# Designing an antibody against a Cro/Cl family regulator

The target is a Cro/Cl family transcriptional regulator from Comamonadaceae.

Target sequence, whose residues carry no prefix: MKHAAFAKRASTEAGGPTALARALGKSPSEISQWISGRRPIPAACAASLEKLTSVTRQDLFPDQYTQIWPELAQPSTPGKEVGND

Starting antibody Fv, with heavy (H:) and light (L:) chains each numbered sequentially: VH: QVQLVQSGAEVKKPGASVKVSCKASGYTFTNEPIHWVRQAPGQGLEWMGTILKIGTFKNYAQKFQGRVSMTRDTSTSTVYMELSSLRYEDTAVYYCARLGSYRRADSRNHYNITEAYWGQGTLVTVSS VL: QSVLTQPASVSGSPGQSITISCTGTSSDVLRDEAVSWYQQHPGKAPKLMIYETSERPSGVSSRFSGSKSGNTASLTISGLQAEDEADYYCFSDAGGSNLVFGGGTKLTVL

Backbone model:
Amino acid sequence: MKHAAFAKRASTEAGGPTALARALGKSPSEISQWISGRRPIPAACAASLEKLTSVTRQDLFPDQYTQIWPELAQPSTPGKEVGND
Amino acid sequence: QVQLVQSGAEVKKPGASVKVSCKASGYTFTNEPIHWVRQAPGQGLEWMGTILKIGTFKNYAQKFQGRVSMTRDTSTSTVYMELSSLRYEDTAVYYCARLGSYRRADSRNHYNITEAYWGQGTLVTVSS
Amino acid sequence: QSVLTQPASVSGSPGQSITISCTGTSSDVLRDEAVSWYQQHPGKAPKLMIYETSERPSGVSSRFSGSKSGNTASLTISGLQAEDEADYYCFSDAGGSNLVFGGGTKLTVL
């Protein structure tokens, strides 16, 4: 799962999974589930990851990010449908 | 390409502080997470800590808690590491680095690989 | 000493293969952790050779490969060349709340 690789990258950038959990306001258990691949990273967490780390909303949702976050669509071509978080 | 350019070598007395800068440049650079790593003469690499994109989020290695401070100036794309109460054993080359970053190449002609970027190193010598 | 143990030195002849190990000091240090490998020539900054245990960055020769079995990660260099003579460090988040480098391995090509 590509989310596991991105979670590992974010964890390394933060100095470990406990440090990433602290920065995101999440439990270490949640971070461990992302890193192990047991759970994907929720869309609701993606903006916070992007603010803190090199992992972007487009990295996590390459085919759906403009539907989930319409403000990321090109200015002259709004997304076909507005996605919900 | 991303480059990390560090400030020049420093000579300090025991008990002083040193502040090393690390300026990032490149088409994709911005205020990315930065690690600091040092290497004493003839010794291995030692991780000191990291600062995230938002400069209030930092994680210092336990060994350096209380002596190290990392800050970020987003307007100049520069990160700083300050080490206080210097001792002779703090003599080392200090590196800033981006460790373990991953890039996608398939959607925007970007690389489909992780790249690490290291500064050129800053020698800090502590002597009387 | 680091919680990641590497041999102090290894050697090999041109054309041979060698393996550098990186073992956690206790059985759970590297069990579930990704490992990176860095090469450092004298006077230069380290260069990333392997990330995510087995992946190579662009521009790194396919002669370099990485693997992990349980608590031990390995860097294997095939077809040894003179320019491979350098120090090699493993790196992981195996130090609890710290990231950690192994102690380093000097590779000599004879």

All structures and binding changes here are computed predictions, not laboratory measurements.

## L:S97D

Q: L:Ser97 in CDR-L3 grazes target Gly15. What does aspartate do there?

A: The edit is predicted to boost binding, and this variant becomes the reference, the design to beat. L:Asp97 brushes both Gly15 and Thr18. Its negative charge may suit the nearby Arg22, though these light contacts leave the cause uncertain.

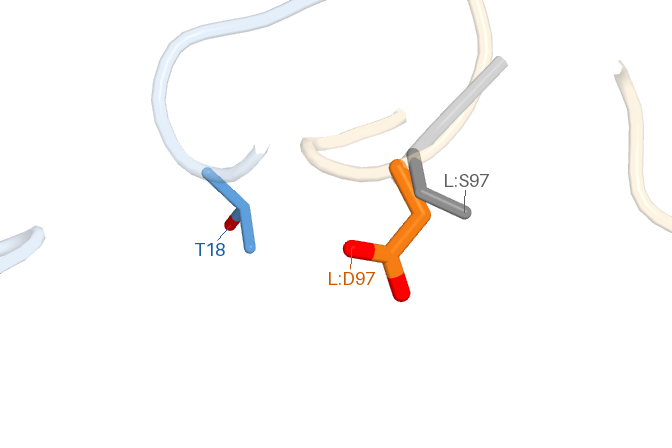
L:S97D beside target Thr18, with the old side chain gray, the new one orange and target residues blue. In every panel, a dashed line is a polar contact in that particular model; some don't hold up in repeat predictions, and the text doesn't count them.

## H:Y111M, L:G96S and L:D97P

Q: H:Tyr111 grazes Asp59, L:Gly96 skims Gly15 through Thr18, and L:Asp97 brushes Gly15 and Thr18. How do methionine, serine and proline compare?

A: They bring a large predicted loss. H:Met111 has no stable contact, L:Ser96 grazes only Thr18, and L:Pro97 only Gly15. Proline removes the new charge and constrains the loop, a plausible but unisolated cause.

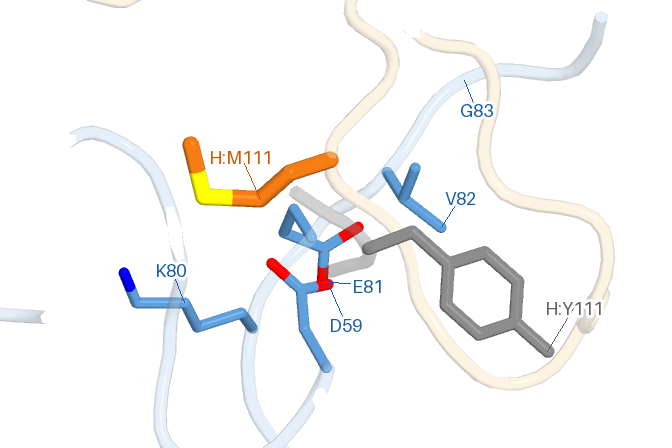
H:Y111M with target Asp59 and Lys80 through Gly83.

## L:L99M

Q: L:Leu99 rests against Thr12 and Gly15. What if it becomes methionine?

A: The swap is computed to be unfavorable. L:Met99 keeps both partners, and contacts appear elsewhere, including a backbone hydrogen bond from L:Asn98 to Gly15. The contacts do not explain the loss; branched leucine may simply fit better.

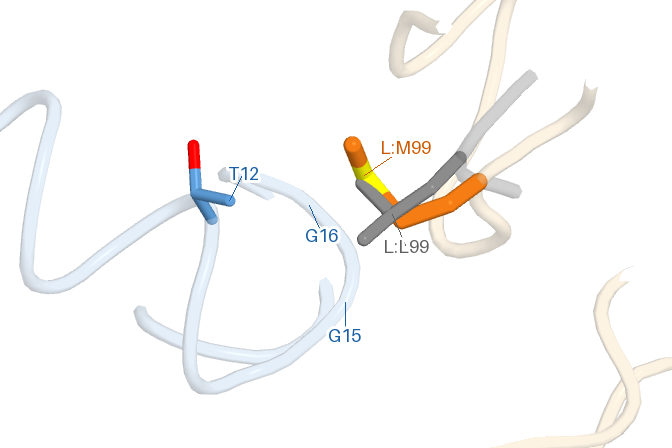
L:L99M with target Thr12, Gly15 and Gly16.

## H:T114I, L:N98F and L:L99F

Q: H:Thr114 lightly touches Arg9 and Ser54, L:Asn98 grazes Gly15, and L:Leu99 lies against Thr12 and Gly15. What follows from isoleucine and two phenylalanines?

A: Predicted binding drops sharply, and the model cannot place the antibody reliably. Adjacent aromatic rings may crowd the target backbone around Gly15.

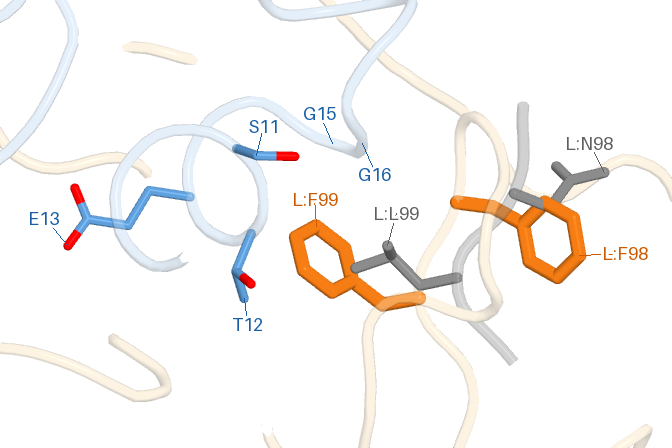
L:L99F and L:N98F with target Ser11 through Glu13, Gly15 and Gly16.

## H:P33I, H:N59D and L:G96L

Q: H:Pro33 contacts Glu13 and Thr53, H:Asn59 hydrogen-bonds to the Gly15 backbone and meets Ala19, and L:Gly96 skims Gly15 through Thr18. How do isoleucine, aspartate and leucine fare?

A: The set is computed to be strongly unfavorable, with no trustworthy bound structure. Aspartate lacks asparagine's hydrogen-bond donor, and the other edits add bulk, so any of them could contribute.

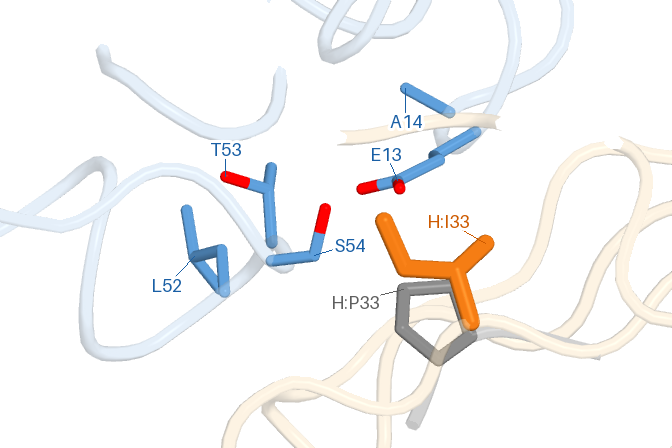
H:P33I, overlaid on the earlier pose, with target Glu13, Ala14 and Leu52 through Ser54.

## H:L52F, H:L99Q and L:G96K

Q: H:Leu52 nestles against target Glu13, Ala14 and Leu52, while H:Leu99 grazes Thr12 and L:Gly96 skims Gly15 through Thr18. What about phenylalanine, glutamine and lysine?

A: Together they are predicted to diminish binding greatly, leaving the docking uncertain. Phenylalanine may overfill the leucine's niche, though the other edits could share the blame.

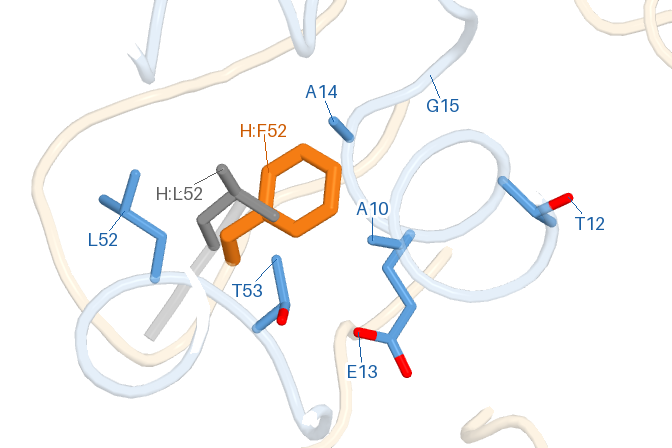
H:L52F, overlaid on the earlier pose, with target Ala10, Thr12 through Gly15, Leu52 and Thr53.

## H:H35S, H:N112H and L:G96V

Q: H:His35 sits against Glu13, H:Asn112 hydrogen-bonds to Asp59, and L:Gly96 borders Gly15 through Thr18. What happens with serine, histidine and valine?

A: The predicted loss is large, and no dependable pose emerges. Serine might leave a gap beside Glu13, or branched valine might strain CDR-L3.

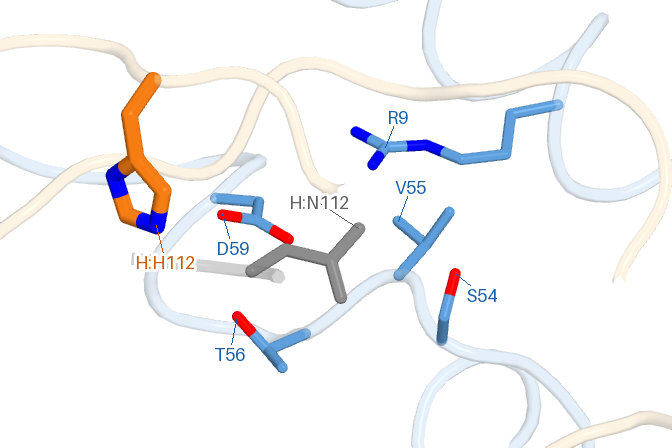
H:N112H, overlaid on the earlier pose, with target Arg9, Ser54 through Thr56 and Asp59.

## H:F57Y, H:N112G and L:G96N

Q: H:Phe57 covers target Ala23 and Leu52, H:Asn112 bonds to Asp59, and L:Gly96 skims Gly15 through Thr18. What do tyrosine, glycine and asparagine change?

A: Predicted binding is essentially unchanged, so the reference stays. H:Tyr57 keeps the same partners, while H:Gly112 and L:Asn96 make no lasting contact. H:His35 picks up Thr12, and L:Asp97 settles onto Gly15. The bond to Asp59 looks dispensable.

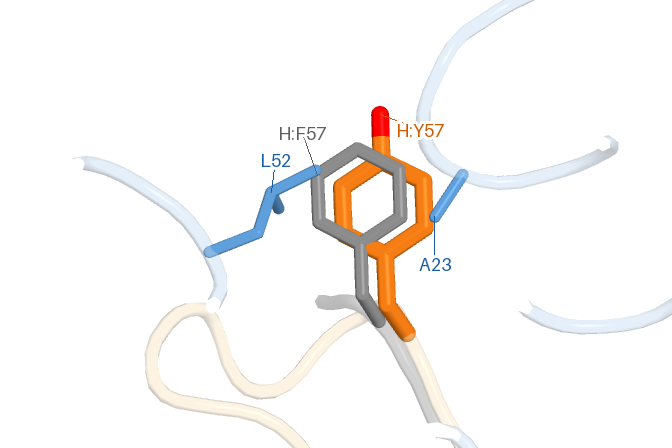
H:F57Y with target Ala23 and Leu52.

## H:Y111T, H:T114L and L:F91Y

Q: H:Tyr111 grazes Asp59, H:Thr114 brushes Arg9 and Ser54, and L:Phe91 presses on Thr12. How do threonine, leucine and tyrosine perform?

A: The variant is computed to be neutral and is set aside. Both heavy-chain positions lose contact, and L:Tyr91 only grazes Thr12. H:Phe57 trades target Leu52 for Ala19 and Arg22, H:Tyr102 gains Arg9, and H:Asn59 loses its Gly15 bond. These changes may cancel out.

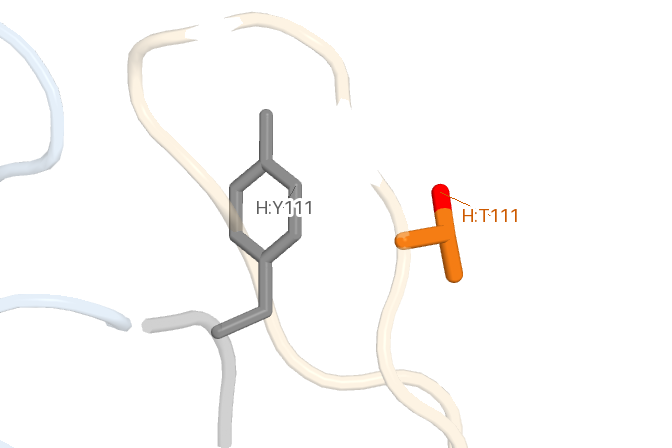
H:Y111T, with the old binder overlaid on the new pose and no target residue near enough to draw.

## H:H110Y, H:N112G and L:E33D

Q: H:His110 grazes Gln58, H:Asn112 bonds to Asp59, and L:Glu33 brushes Lys8. What comes of tyrosine, glycine and aspartate?

A: There is no clear predicted gain or loss, and the reference stands. H:Tyr110 and H:Gly112 have no stable partners, while L:Asp33 still brushes Lys8. Again, the Asp59 bond seems to matter little.

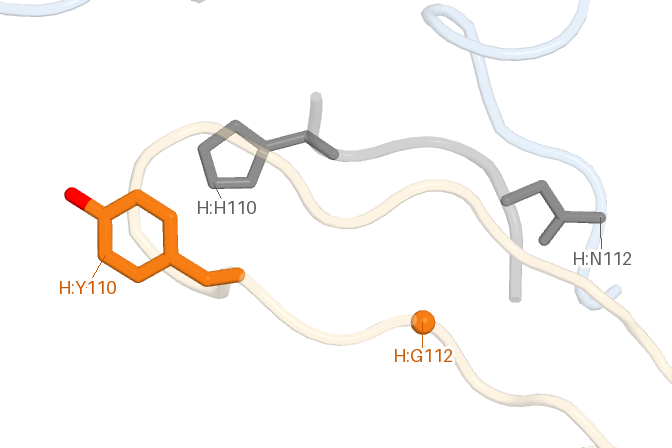
H:N112G and H:H110Y, with the old binder overlaid on the new pose and no target residue near enough to draw.

## H:L52F, H:S101D and L:E33P

Q: H:Leu52 meets target Glu13, Ala14 and Leu52, H:Ser101 lies against Arg9, and L:Glu33 brushes Lys8. What if they become phenylalanine, aspartate and proline?

A: The combination is computed to be highly unfavorable, with no reliable placement. Both variants containing H:L52F lose their pose, which suggests crowding, although neither tests it alone.

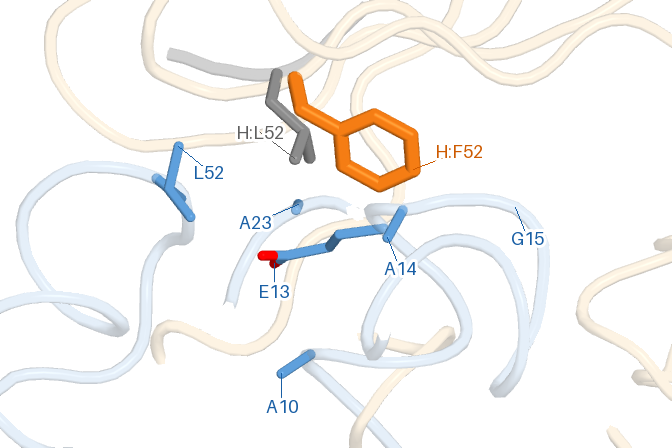
H:L52F, overlaid on the earlier pose, with target Ala10, Glu13 through Gly15, Ala23 and Leu52.

## L:G96S

Q: L:Gly96 skims Gly15 through Thr18. What does serine do by itself?

A: Predicted binding holds level, and glycine stays. L:Ser96 makes no persistent contact, so those light touches appear expendable. The earlier loss with this edit probably involves its companions, H:Y111M and L:D97P.

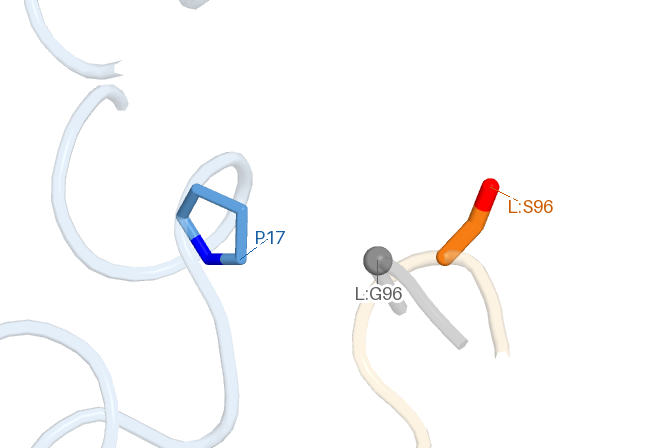
L:G96S beside target Pro17.

## H:I54D, H:T56S and L:E33D

Q: H:Ile54 leans on target Lys51 and Leu52, H:Thr56 has no regular partner, and L:Glu33 brushes Lys8. How do aspartate, serine and aspartate compare?

A: They give a predicted gain, and all three enter the reference. The pose shifts: H:Asp54 lies against Lys51, while H:Ser56 and L:Asp33 make no stable contact. H:Phe57 moves from target Leu52 to Ala19 and Arg22, L:Asp93 gains Pro17, and H:Asn59 loses its Gly15 bond. Placing an acid beside Lys51 plausibly helps, but that edit is not isolated.

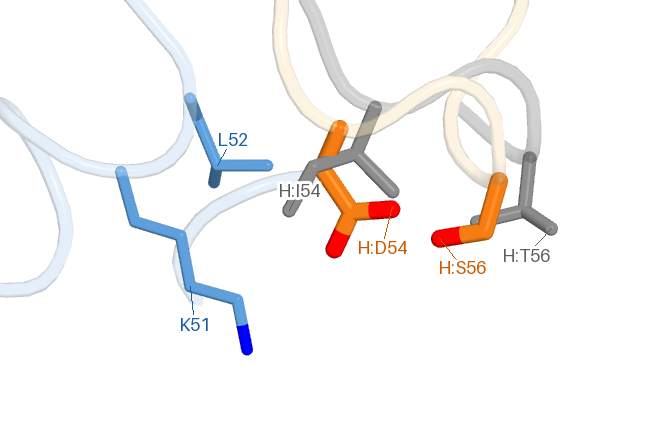
H:I54D and H:T56S with target Lys51 and Leu52.

## H:T28Y, H:F29L and L:D93R

Q: H:Thr28 has no regular partner, H:Phe29 contacts Lys80, and L:Asp93 hydrogen-bonds to Ser11 while resting on Gly16 and Pro17. What about tyrosine, leucine and arginine?

A: The variant is predicted to diminish binding. Neither heavy-chain position holds the target, L:Arg93 keeps only Pro17, and H:Asn59 loses a hydrogen bond to Arg22. Losing the compact acid may matter, as may losing the Lys80 contact.

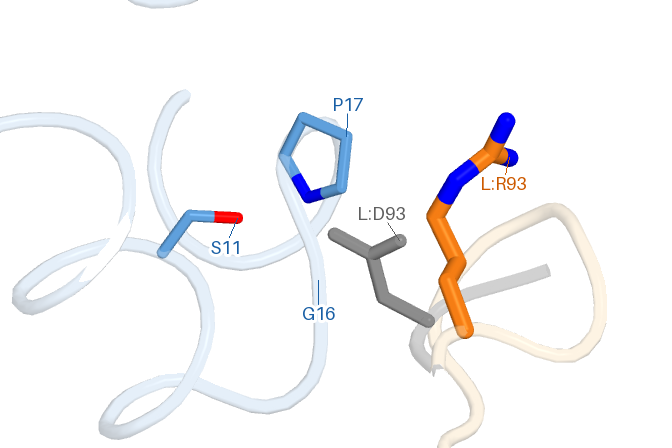
L:D93R with target Ser11, Gly16 and Pro17.

## H:R103D, H:A105S and L:F91L

Q: H:Arg103 and H:Ala105 in CDR-H3 have no steady partners, and L:Phe91 grazes Thr12. What do aspartate, serine and leucine bring?

A: The set is computed to be favorable and becomes the reference. None of the new residues holds the target, so the effect seems indirect. H:Arg104 forms a salt bridge with Asp59, H:Tyr111 meets Lys2, and L:Asp32 reaches Ile35, though L:Asp93 loses its Ser11 bond. The loops may be resettling, perhaps helped by less positive charge near the target's basic first helix.

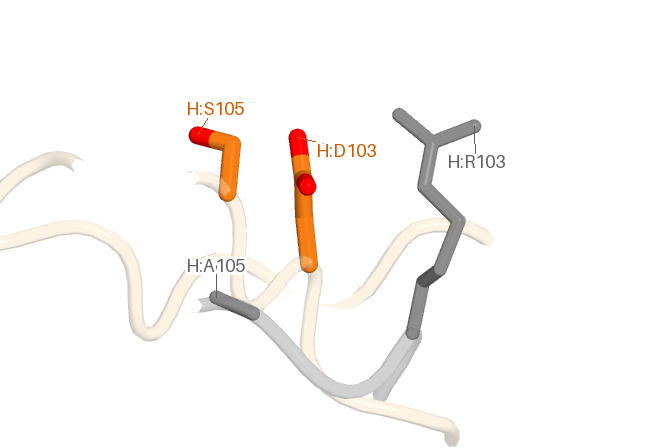
H:R103D and H:A105S, with no target residue near enough to draw.

## H:F57V

Q: H:Phe57 spans Ala19, Arg22 and Ala23. What does valine do in its place?

A: The result is a predicted loss. H:Val57 contacts target Leu52 instead. H:Leu52 loses Glu13 and L:Asp32 loses Ile35, though H:His35 gains a bond to the Glu13 backbone and L:Asp97 meets Ala19. With tyrosine tolerated earlier, this helix face seems to prefer a broad ring.

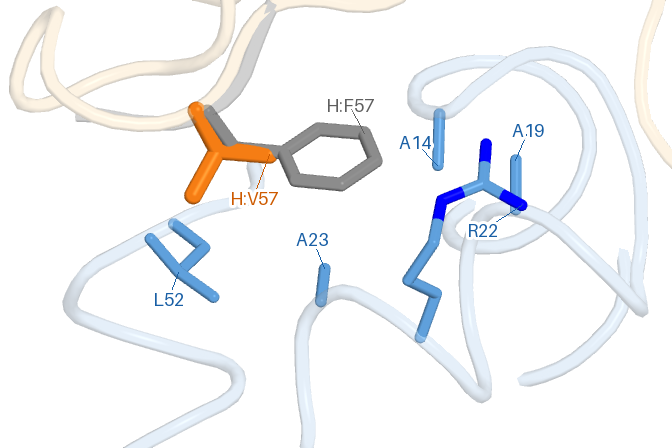
H:F57V with target Ala14, Ala19, Arg22, Ala23 and Leu52.

## H:Y102F

Q: H:Tyr102 lies against Arg9. What happens without its hydroxyl?

A: The edit is computed to be neutral, so tyrosine stays. H:Phe102 keeps Arg9 and adds Phe6, while L:Asp32 loses Ile35. The hydroxyl appears unnecessary.

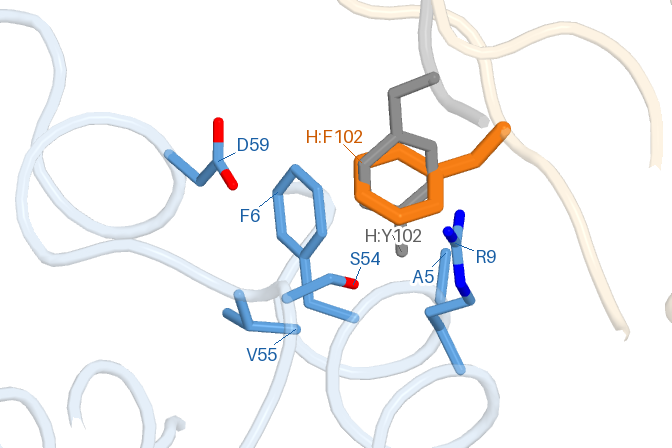
H:Y102F with target Ala5, Phe6, Arg9, Ser54, Val55 and Asp59.

## L:D93T, L:G96I and L:N98L

Q: L:Asp93 rests on Pro17, and backbone hydrogen bonds join L:Gly96 to Thr18 and Ala19, and L:Asn98 to Gly15. How do threonine, isoleucine and leucine fare?

A: They are predicted to diminish binding. L:Thr93 contacts Gly16 and Pro17, and L:Leu98 keeps its bond, but L:Ile96 merely grazes Gly16 and Pro17. Contacts with Ile35 and Lys8 also vanish, while Ala19 gains others. Branched isoleucine may hinder the backbone pairing, though no edit is isolated.

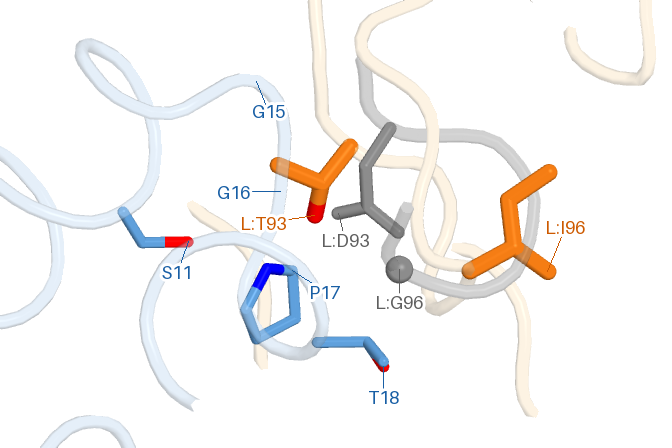
L:D93T and L:G96I with target Ser11 and Gly15 through Thr18.

## What the target wants

The best design carries L:S97D, H:I54D, H:T56S, L:E33D, H:R103D, H:A105S and L:F91L. It shows a large predicted gain over the start, with a confidently modelled interface.

Final sequence: VH: QVQLVQSGAEVKKPGASVKVSCKASGYTFTNEPIHWVRQAPGQGLEWMGTILKDGSFKNYAQKFQGRVSMTRDTSTSTVYMELSSLRYEDTAVYYCARLGSYDRSDSRNHYNITEAYWGQGTLVTVSS VL: QSVLTQPASVSGSPGQSITISCTGTSSDVLRDDAVSWYQQHPGKAPKLMIYETSERPSGVSSRFSGSKSGNTASLTISGLQAEDEADYYCLSDAGGDNLVFGGGTKLTVL

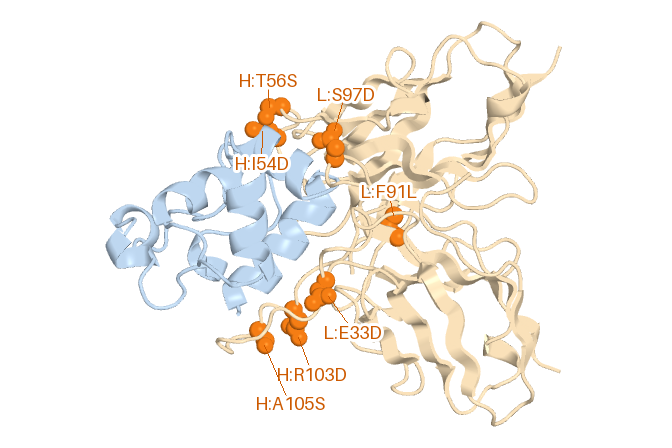
The final complex, with the target pale blue, the binder pale orange and changed side chains as orange spheres.

The predictions favor a close fit around target Glu13 through Gly15. H:Pro33, H:His35, H:Leu52 and L:Leu99 pack there, while H:Thr50 and H:Asn59 hydrogen-bond to the backbone. H:Lys53 binds the backbone of target Glu50 and Leu52, and L:Gly96 and L:Asn98 pair with that of Gly15, Thr18 and Ala19.

Around this core, the predictions favor complementary charges: H:Asp54 with Lys51, L:Asp97 with Arg22, and H:Arg104 with Asp59. They also favor an aromatic ring at H:57 over Ala19, Arg22 and Ala23, while either tyrosine or phenylalanine at H:102 suits Arg9.

Avoid valine at H:57 and methionine at L:99, each a predicted loss alone. On the weaker evidence of combined edits, also avoid phenylalanine at H:52, large or branched residues at L:96, and replacing the aspartates at L:93 and L:97.